# Side-chain choices in an antibody Fv facing a Pseudoalteromonas carrier domain

The starting design was an antibody Fv set against a largely acidic stretch of helix and loop on a carrier domain-containing protein from Pseudoalteromonas. All structures and binding effects here were predicted and may be mistaken.

Target sequence: MNSAELKSFFSDFLEQRGVEVAEGDIEQYNFVEEGALDSFELLSMILQIESQFGVKVTPSELMDESNAQLGALINTILAK

Starting design: VH: QVQLVQSGAEVKKPGASVKVSCKASGYTDTNYFMHWVRQAPGQGLEWMGRIAVKSGETKYAPRLQDRVTMTRDTSTSTVYMELSSLRSEDTAVYYCASSKNPLFYWGQGTTVTVSS VL: DVVMTQSPLSLPVTLGQPASISCKSSQSLLDNNINNNLNWFQQRPGQSPRRLIYQVSRRDPGVPDRFSGSGSGTDFTLKISRVEAEDVGVYYCLQLRNKLYLFGQGTRLEIK

Folding the sequences together gives this model.
């Protein structure tokens, strides 16, 4: 599991939810400010991360504003 | 503000190739996609493919993938679409369109006429 | 393959009356990538297309609020609450799926 794999995962997940984000912009994408994902979609996201990468992201971590940008969330995942 | 300016009209014979350019101004980086969409006279829009400008990665519509090539020159902010083995049914207006979430812009269109 | 089917293909409307355009995507039983990346485009006579709606229901900047989008899954709708003369043109839905962009065949809106 590396940064590139996580960026690809988030790009594909967002694309499936109607959001197209260029690869160079994925780290700056703020899923809280953008508001494109509802709470069920966010929970689905962390469940898919666990399924694909074997890493648990808690709802508390997801609610932490320091993880609202995907770059920060990716670093949080990589640190596990 | 982003503007997309396309090269001028082309007249081609069957079997030839055409290369249309699209120059983008107003972007501050290369983190965007450029799409090509064509419209035959009196017909709807047909997506031909897109290129990720930063990486050069392409994805083409399956019906056209054997004949279409998209390239870019990041130093001139220009994307190119080349369509080979032209037929009369390739007569259309060819549009470039750029996407960078949440923004989407269209070029003015380039008329390509294929006739003997 | 996935196709986008619009209805109606021709839509004559009286000025000031509402209009509604349907866009339906076909669906594969094995396709886990069904998504809501549905856009609406307007092409006025003699002009390049412009996007009106993205992500099913979000309006692009400068698009009047009489335009609204809704739907989910395979069924999507564009509504114009009160048609104005400037709304004449052809409307296209577009869905992104597996990095392929799939246009509907278009709906021609005309003032009768």
């Amino acid at each position: 599991m590396n940064s590139a794999e996580l960026k690809s995962f988030f790009s594909d997940f967002l694309e499936q939810r109607g959001v197209e984000v260029a690869e160079g912009d994925i780290e700056q994408y703020n899923f809280v400010e953008e508001g494109a994902l509802d709470s069920f979609e966010l929970l689905s996201m962390i469940l898919q991360i666990e399924s694909q990468f074997g890493v648990k992201v808690t709802p508390s971590e997801l609610m932490d504003e320091s993880n609202a940008q995907l770059g920060a969330l990716i670093n949080t995942i990589l640190a596990k | 503000q982003v503007q997309l300016v396309q090269s001028g009209a082309e007249v081609k014979k069957p079997g030839a190739s055409v290369k249309v350019s699209c120059k983008a101004s107003g972007y501050t980086d290369t983190n965007y996609f450029m799409h090509w969409v064509r419209q035959a006279p009196g017909q709807g829009l047909e997506w031909m493919g897109r290129i990720a400008v930063k990486s050069g990665e392409t994805k083409y519509a399956p019906r056209l993938q054997d004949r279409v090539t998209m390239t870019r020159d990041t130093s001139t902010s220009t994307v190119y679409m080349e369509l080979s083995s032209l037929r009369s049914e390739d007569t259309a207006v060819y549009y470039c369109a750029s996407s960078k979430n949440p923004l989407f812009y269209w070029g003015q269109g380039t008329t390509v006429t294929v006739s003997s | 393959d996935v196709v986008m089917t619009q209805s109606p293909l021709s839509l004559p409307v009286t000025l000031g009356q509402p209009a509604s355009i349907s866009c339906k995507s076909s669906q594969s039983l094995l396709d886990n990538n069904i998504n809501n990346n549905l856009n609406w485009f307007q092409q006025r006579p003699g002009q390049s297309p412009r996007r009106l709606i993205y992500q099913v229901s979000r309006r692009d900047p400068g698009v009047p609020d009489r335009f609204s989008g809704s739907g989910s899954g395979t069924d999507f709708t564009l509504k114009i609450s009160r048609v104005e003369a400037e709304d004449v043109g052809v409307y296209y839905c577009l869905q992104l799926r597996n990095k392929l962009y799939l246009f509907g065949q278009g709906t021609r809106l005309e003032i009768k």

Heavy and light chain residues are marked HC and LC and numbered sequentially along each chain; unmarked residues belong to the target.

HC Phe33 lay across the Glu20–Ala22 loop, while HC Ser99 and LC Tyr101 hydrogen-bonded to Glu20. LC Leu96 rested against Glu15 and Glu20, and LC Asn37 and LC Gln55 covered Gly18. Asp25 formed a salt bridge with HC Lys100 but also sat near the like-charged HC Asp29. Each design was built from and compared with the reference, meaning the best design so far.

## The CDR3 and CDR1 loops

With HC Asn101Tyr + LC Lys99Arg, computed binding went up. Both original CDR3 residues had only grazed the target. The tyrosine settled against Val19 and Ala36, while the arginine formed salt bridges with Asp12 and Glu15 and a backbone hydrogen bond to Glu15. HC Glu57 also engaged Ala22–Gly24. A ring suits small hydrophobic residues, and arginine's broad charged tip can span neighbouring acids, so either may have helped. This became the reference.

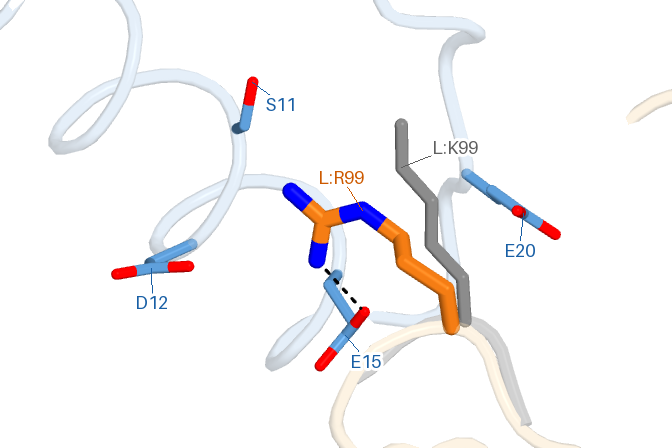
LC Lys99Arg is shown by Ser11, Asp12, Glu15 and Glu20, with the old binder laid onto the new pose (old side chain gray, new orange, target blue). The close-ups each come from a single predicted structure, whose polar contacts are dashed; the discussion ignores those that don't recur across predictions.

HC Tyr101Leu + LC Leu96Gly left computed binding about level. The leucine only brushed Gly18 and Val19, and the glycine gave up the packing against Glu15 and Glu20. The contacts did not explain why these losses cost so little. The reference stayed.

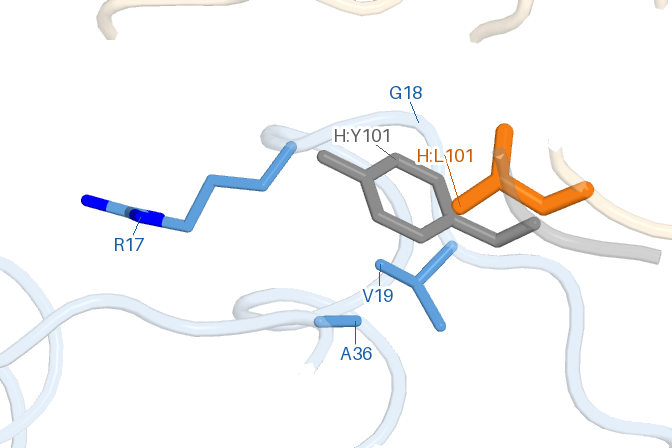
HC Tyr101Leu is shown beside Arg17, Gly18, Val19 and Ala36.

LC Asn36Phe gave a better predicted binder. In CDR1, the asparagine had made a backbone-to-backbone hydrogen bond with Gln16; the phenylalanine instead lay against Arg17, and HC Tyr101 picked up Gly35. Aromatic rings pair well with arginine's long, flat-ended side chain, a plausible reason for the gain. The substitution was kept.

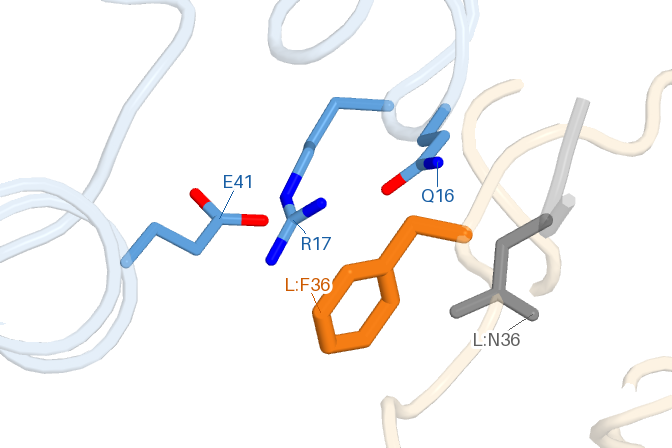
LC Asn36Phe appears with Gln16, Arg17 and Glu41.

HC Phe33Met + LC Asn98Ser + LC Tyr101Phe was superior by the score. The methionine covered Glu20–Ala22 as the ring had, and the serine kept the backbone hydrogen bond to Glu15. Glu20 lost its bond to the tyrosine and a salt bridge with HC Arg50, but gained hydrogen bonds from HC His35 and HC Ser99. HC Ser55 also bonded to Asp25. A flexible methionine may have let the loop settle differently, though no substitution was isolated. All three were carried forward.

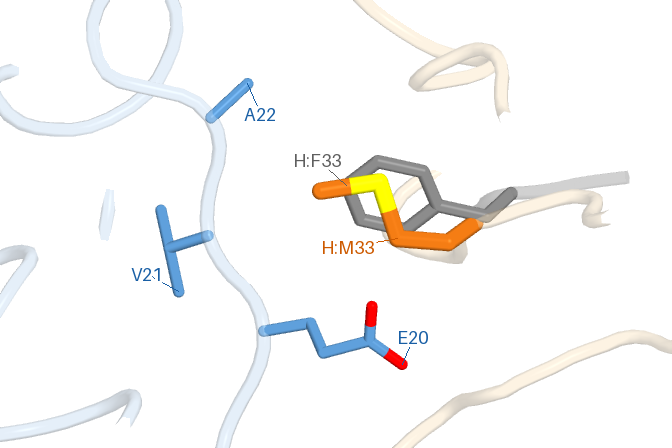
HC Phe33Met is drawn against Glu20, Val21 and Ala22.

## HC CDR2 and the surrounding loops

Computed binding fell sharply with HC Arg50Tyr + HC Ala52Trp + HC Ser55Ala, and the complex could not be placed reliably. HC Arg50 and HC Ala52 had sat at the edge of Ala22, and HC Ser55 had bonded to Asp25. The large rings may have crowded CDR2, while alanine had no hydroxyl to offer. None was kept.

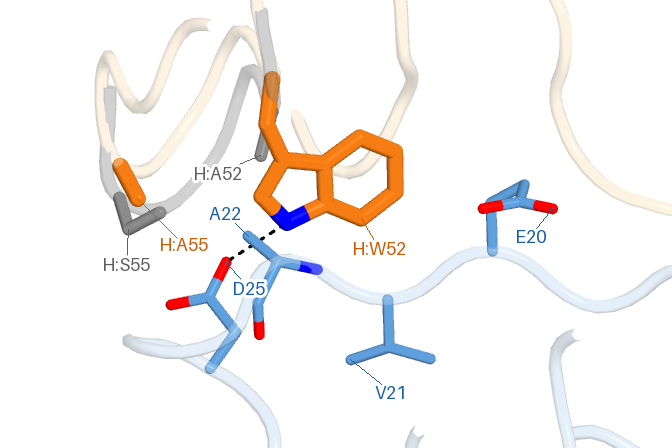
HC Ala52Trp and HC Ser55Ala are shown near Glu20, Val21, Ala22 and Asp25.

HC Ser55Lys + HC Tyr101Ser was a far poorer predicted binder, again without a dependable pose, and was dropped. Lysine could in principle complement Asp25, but was perhaps too long for the serine's place. A serine was also unlikely to cover Gly18, Val19 and Ala36 as the tyrosine had.

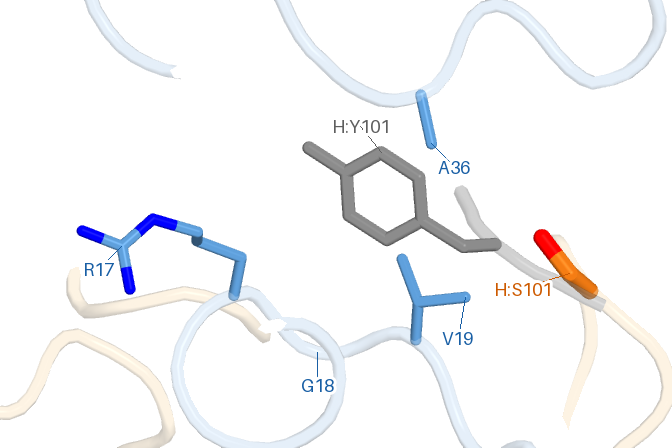
HC Tyr101Ser appears alongside Arg17, Gly18, Val19 and Ala36.

HC Met33Arg + HC Tyr101Ser was expected to be a much weaker binder and was also discarded. Its placement was uncertain, so new contacts could not be read. Besides removing the same ring, it put a charge where methionine had covered Glu20–Ala22, a partly hydrophobic surface that may suit arginine poorly.

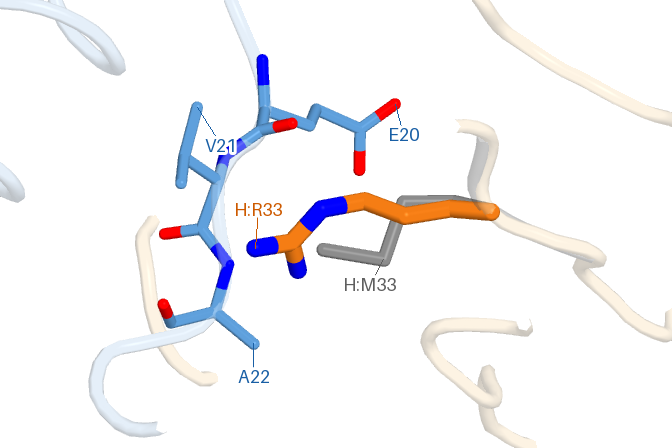
HC Met33Arg is laid onto the earlier design's pose beside Glu20, Val21 and Ala22.

LC Ile34Leu + LC Arg58Phe + LC Ser98Pro proved far inferior by the score. LC position 34 stayed marginal, and LC position 58 had no consistent partner before or after. The proline touched Asp12 but lost the backbone hydrogen bond to Glu15, and a backbone bond between LC Phe36 and Gln16 also disappeared. Proline lacks an amide hydrogen and restricts loop shape, making it the likeliest cause. The reference stood.

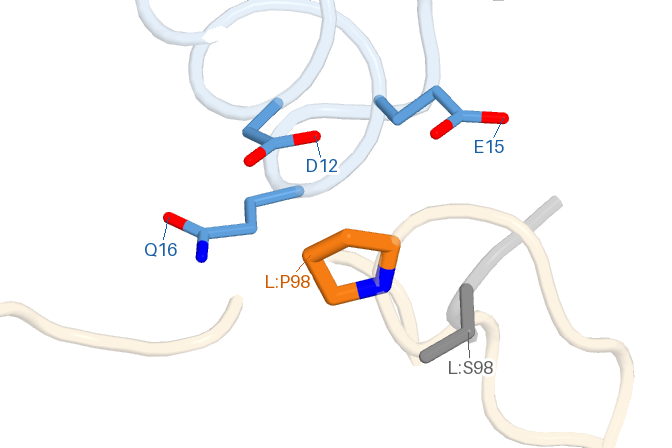
LC Ser98Pro is shown with Asp12, Glu15 and Gln16.

## Around Glu20 and Ala22

HC Ser99Arg + HC Lys100Arg sent computed binding steeply down and left the binding mode unresolved. The serine had bonded to Glu20, whereas the lysine had only skimmed Glu34. Arginine's charge matched these acids, but its bulk probably did not fit the serine's place in CDR3. The pair was set aside.

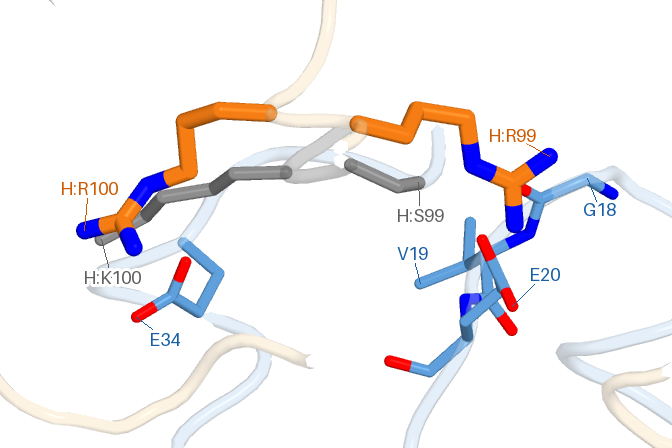
HC Ser99Arg and HC Lys100Arg are overlaid on the earlier design's pose near Gly18, Val19, Glu20 and Glu34.

HC Glu57Gln + HC Ser99Leu made a much poorer predicted binder and was not kept. The glutamate had rested on Ala22 and bonded to the backbone of Glu23 and Gly24; glutamine made only glancing contact, perhaps because an amide accepts hydrogen bonds less strongly than a carboxylate. Leucine pressed against Gly18 and Glu20 without replacing the serine's hydrogen bond. LC CDR1 also lost its backbone bonds with Gln16.

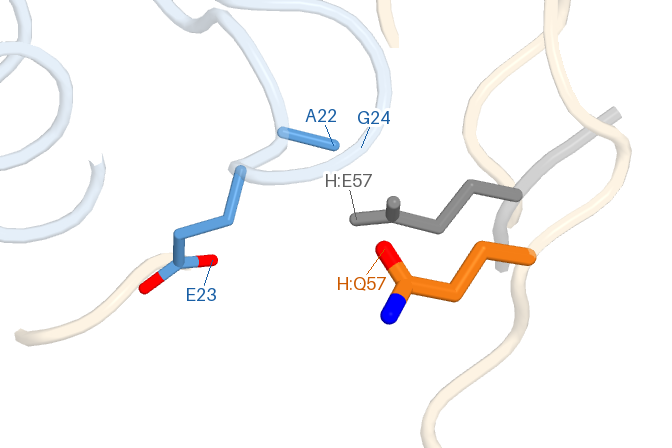
HC Glu57Gln is drawn beside Ala22, Glu23 and Gly24.

By the score, HC Met33Trp + HC Arg50Met was greatly inferior. The tryptophan bonded to the backbone of Glu20 but no longer covered Val21, and HC position 50 remained peripheral. Glu20 lost its bonds from HC His35 and HC Ser99, Asp25 lost HC Ser55, and HC Glu57 came close to the like-charged Glu23. The larger ring may have displaced the loop. The reference was unchanged.

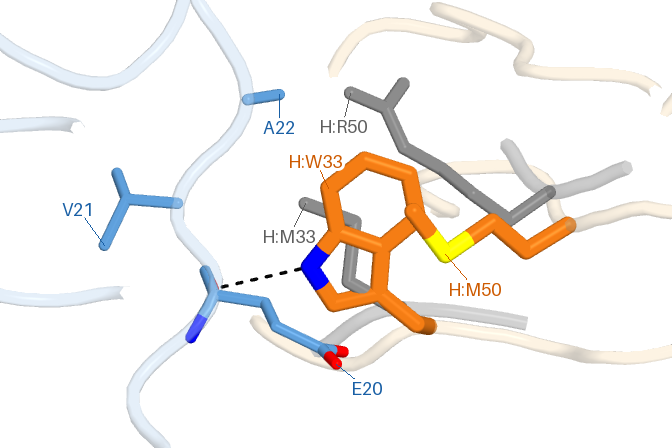
HC Met33Trp and HC Arg50Met appear with Glu20, Val21 and Ala22.

## The Asp25 and Glu15 flanks

HC Lys54Arg + LC Gln55Thr was expected to be a stronger binder. The lysine had hardly reached Asp25 and Gln28, whereas arginine lay against both, forming a salt bridge with the first and a hydrogen bond with the second. The threonine gave up a bond to the Arg17 backbone, although LC Ile34 and LC Asn37 closed onto Gln16. Arginine's extra reach offered the clearest explanation, but it was not tested alone. This design became the reference.

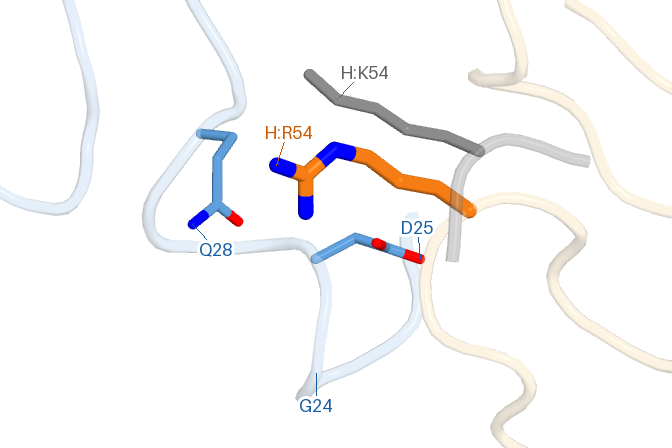
HC Lys54Arg is shown with Gly24, Asp25 and Gln28.

Computed binding went down with HC Arg54Tyr + LC Arg99Tyr. The HC tyrosine still lay against Asp25 and Gln28, and the LC tyrosine kept hydrogen bonds to Ser11 and Glu15. However, the salt bridges to Asp25 on one flank and Asp12, Glu15 and Glu23 on the other were gone, suggesting that charge mattered beyond bulk. Both arginines stayed.

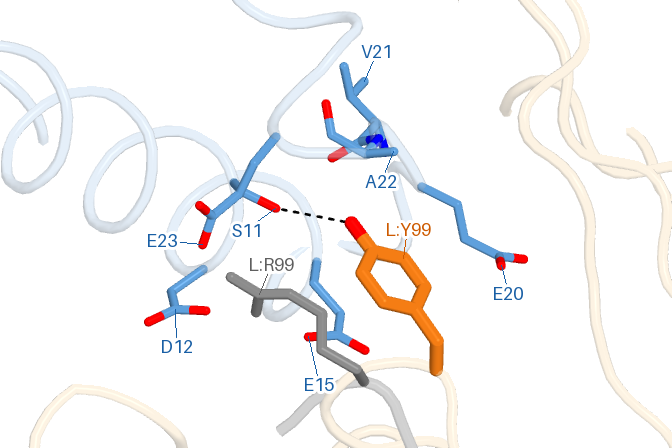
LC Arg99Tyr is drawn with Ser11, Asp12, Glu15 and Glu20 through Glu23.

LC Asn37Ser + LC Phe101Gln was a poorer predicted binder and was dropped. The asparagine had bonded to the backbones of Glu15 and Gln16 and nestled against Gln16 and Gly18; the shorter serine only brushed them. Glutamine added a hydrogen bond to Glu20, which the phenylalanine had scarcely contacted, but this apparently did not compensate.

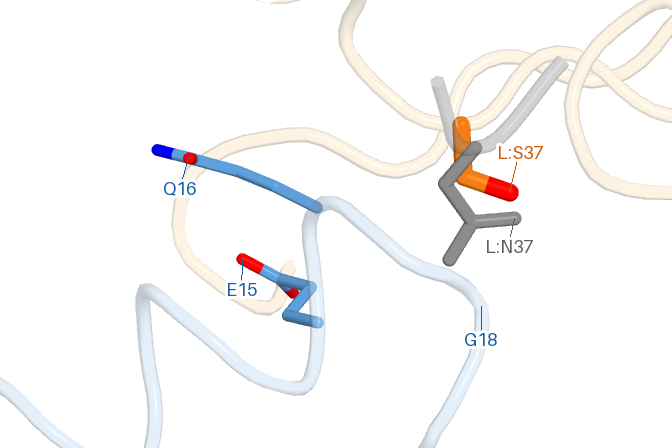
LC Asn37Ser appears beside Glu15, Gln16 and Gly18.

HC Ser55Arg + HC Tyr101Leu lowered computed binding greatly. The arginine traded the serine's hydrogen bonds to Asp25 for a salt bridge and a bond to the Gly24 backbone. Leucine missed Ala36, and the LC backbone bonds with Gln16 were lost. Since this leucine had been tolerated in an earlier combination, the arginine may have shifted the Fv. Neither was retained.

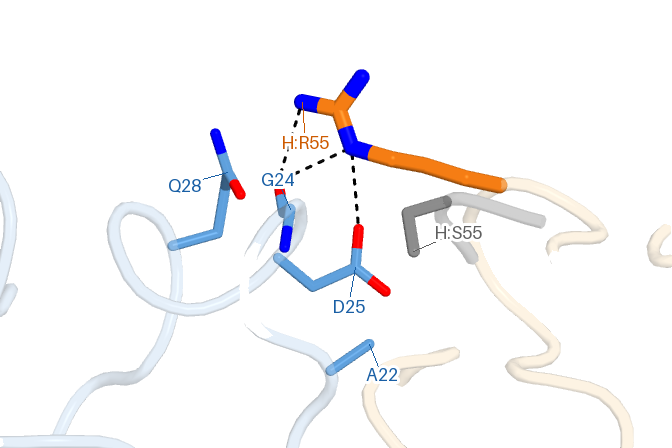
HC Ser55Arg is shown among Ala22, Gly24, Asp25 and Gln28.

## The loops facing Arg17 to Glu20

HC Arg50Lys + LC Thr55Arg was about even by the score. Both positions had been marginal; now the lysine formed a salt bridge with Glu20, and the arginine lay along Arg17 and paired with Glu41. Lost packing of HC Met33 against Val21 and Ala22, and of LC Ile34 against Gln16, may have offset those gains. The reference remained.

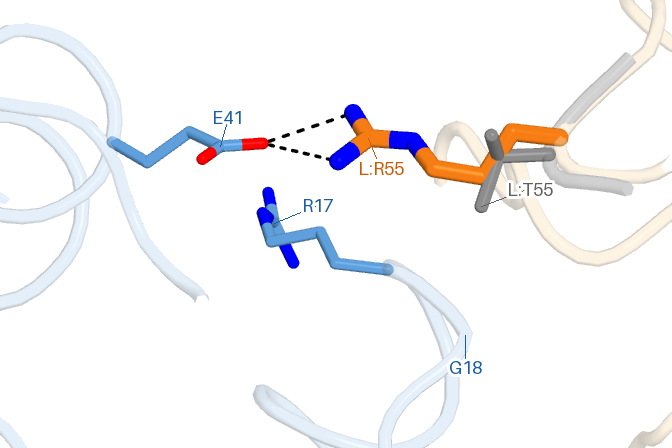
LC Thr55Arg is drawn with Arg17, Gly18 and Glu41.

HC Ser99Asp + LC Ser98Asn was expected to be a far weaker binder, with no trustworthy pose, and was discarded. The asparagine had been present in earlier references, making the same backbone bond to Glu15 as serine. Suspicion therefore fell on the aspartate, which replaced a hydrogen-bond donor to Glu20 with a like charge.

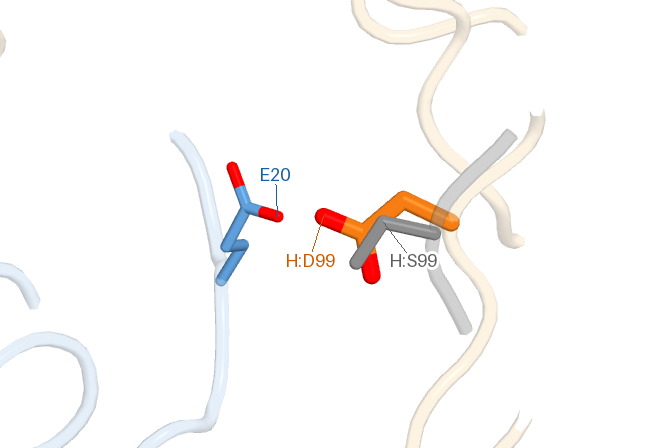
HC Ser99Asp is laid onto the earlier design's pose next to Glu20.

HC Arg54Thr + HC Tyr101Met was much inferior by the score and was not adopted. Threonine scarcely reached Asp25, losing the salt bridge and the bond to Gln28. Methionine kept Gly18 but left Val19 and Ala36 uncovered, and HC Met33 and HC Glu57 lost contacts too. Weakening separate parts of the interface together probably explained the large drop.

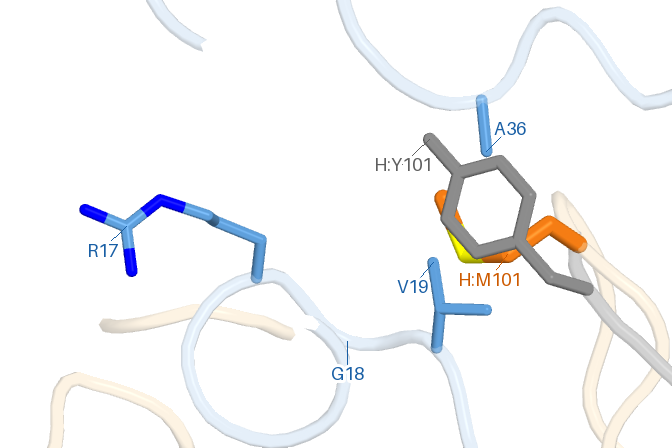
HC Tyr101Met appears with Arg17, Gly18, Val19 and Ala36.

## What this target wants

The best design was the reference established by HC Lys54Arg + LC Gln55Thr. It also carried HC Phe33Met + HC Asn101Tyr + LC Asn36Phe + LC Asn98Ser + LC Lys99Arg + LC Tyr101Phe. It was a far better predicted binder than the start, with a confidently modelled interface.

Final design: VH: QVQLVQSGAEVKKPGASVKVSCKASGYTDTNYMMHWVRQAPGQGLEWMGRIAVRSGETKYAPRLQDRVTMTRDTSTSTVYMELSSLRSEDTAVYYCASSKYPLFYWGQGTTVTVSS VL: DVVMTQSPLSLPVTLGQPASISCKSSQSLLDNNINFNLNWFQQRPGQSPRRLIYTVSRRDPGVPDRFSGSGSGTDFTLKISRVEAEDVGVYYCLQLRSRLFLFGQGTRLEIK

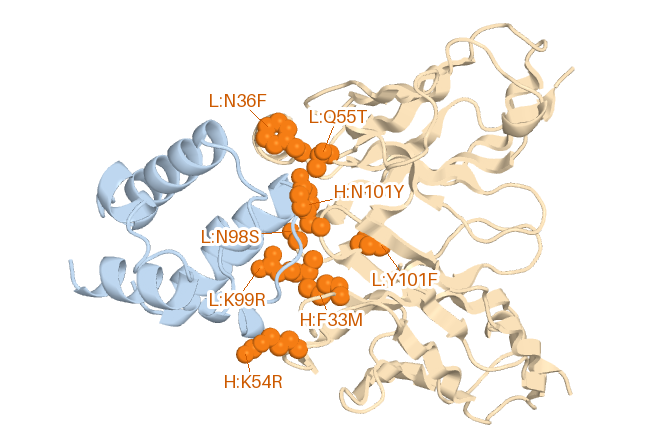
The whole final complex is shown with the target pale blue, the binder pale orange and side chains that differ from the start as orange spheres.

The predictions favored arginines on the acidic flanks, at LC 99 facing Asp12, Glu15 and Glu23, and at HC 54 facing Asp25 and Gln28. Between them, they favored methionine at HC 33 over Glu20–Ala22 and tyrosine at HC 101 over Gly18, Val19 and Ala36, though leucine was tolerated there once. Phenylalanine at LC 36 was the only substitution shown to help by itself; the other preferences were inferred from combinations.

The modelled hydrogen bonds called for HC His35 and a small hydroxyl at HC 99 beside Glu20, another small hydroxyl at HC 55 beside Asp25, HC Glu57 along the Glu23–Gly24 backbone, and LC Asn37 along Glu15–Gln16. The predictions argued against bulky or charged replacements for those serines, arginine or tryptophan at HC 33, serine at HC 101 and proline at LC 98. Even on this acidic surface, new salt bridges brought no computed gain when established packing or backbone bonds were lost with them.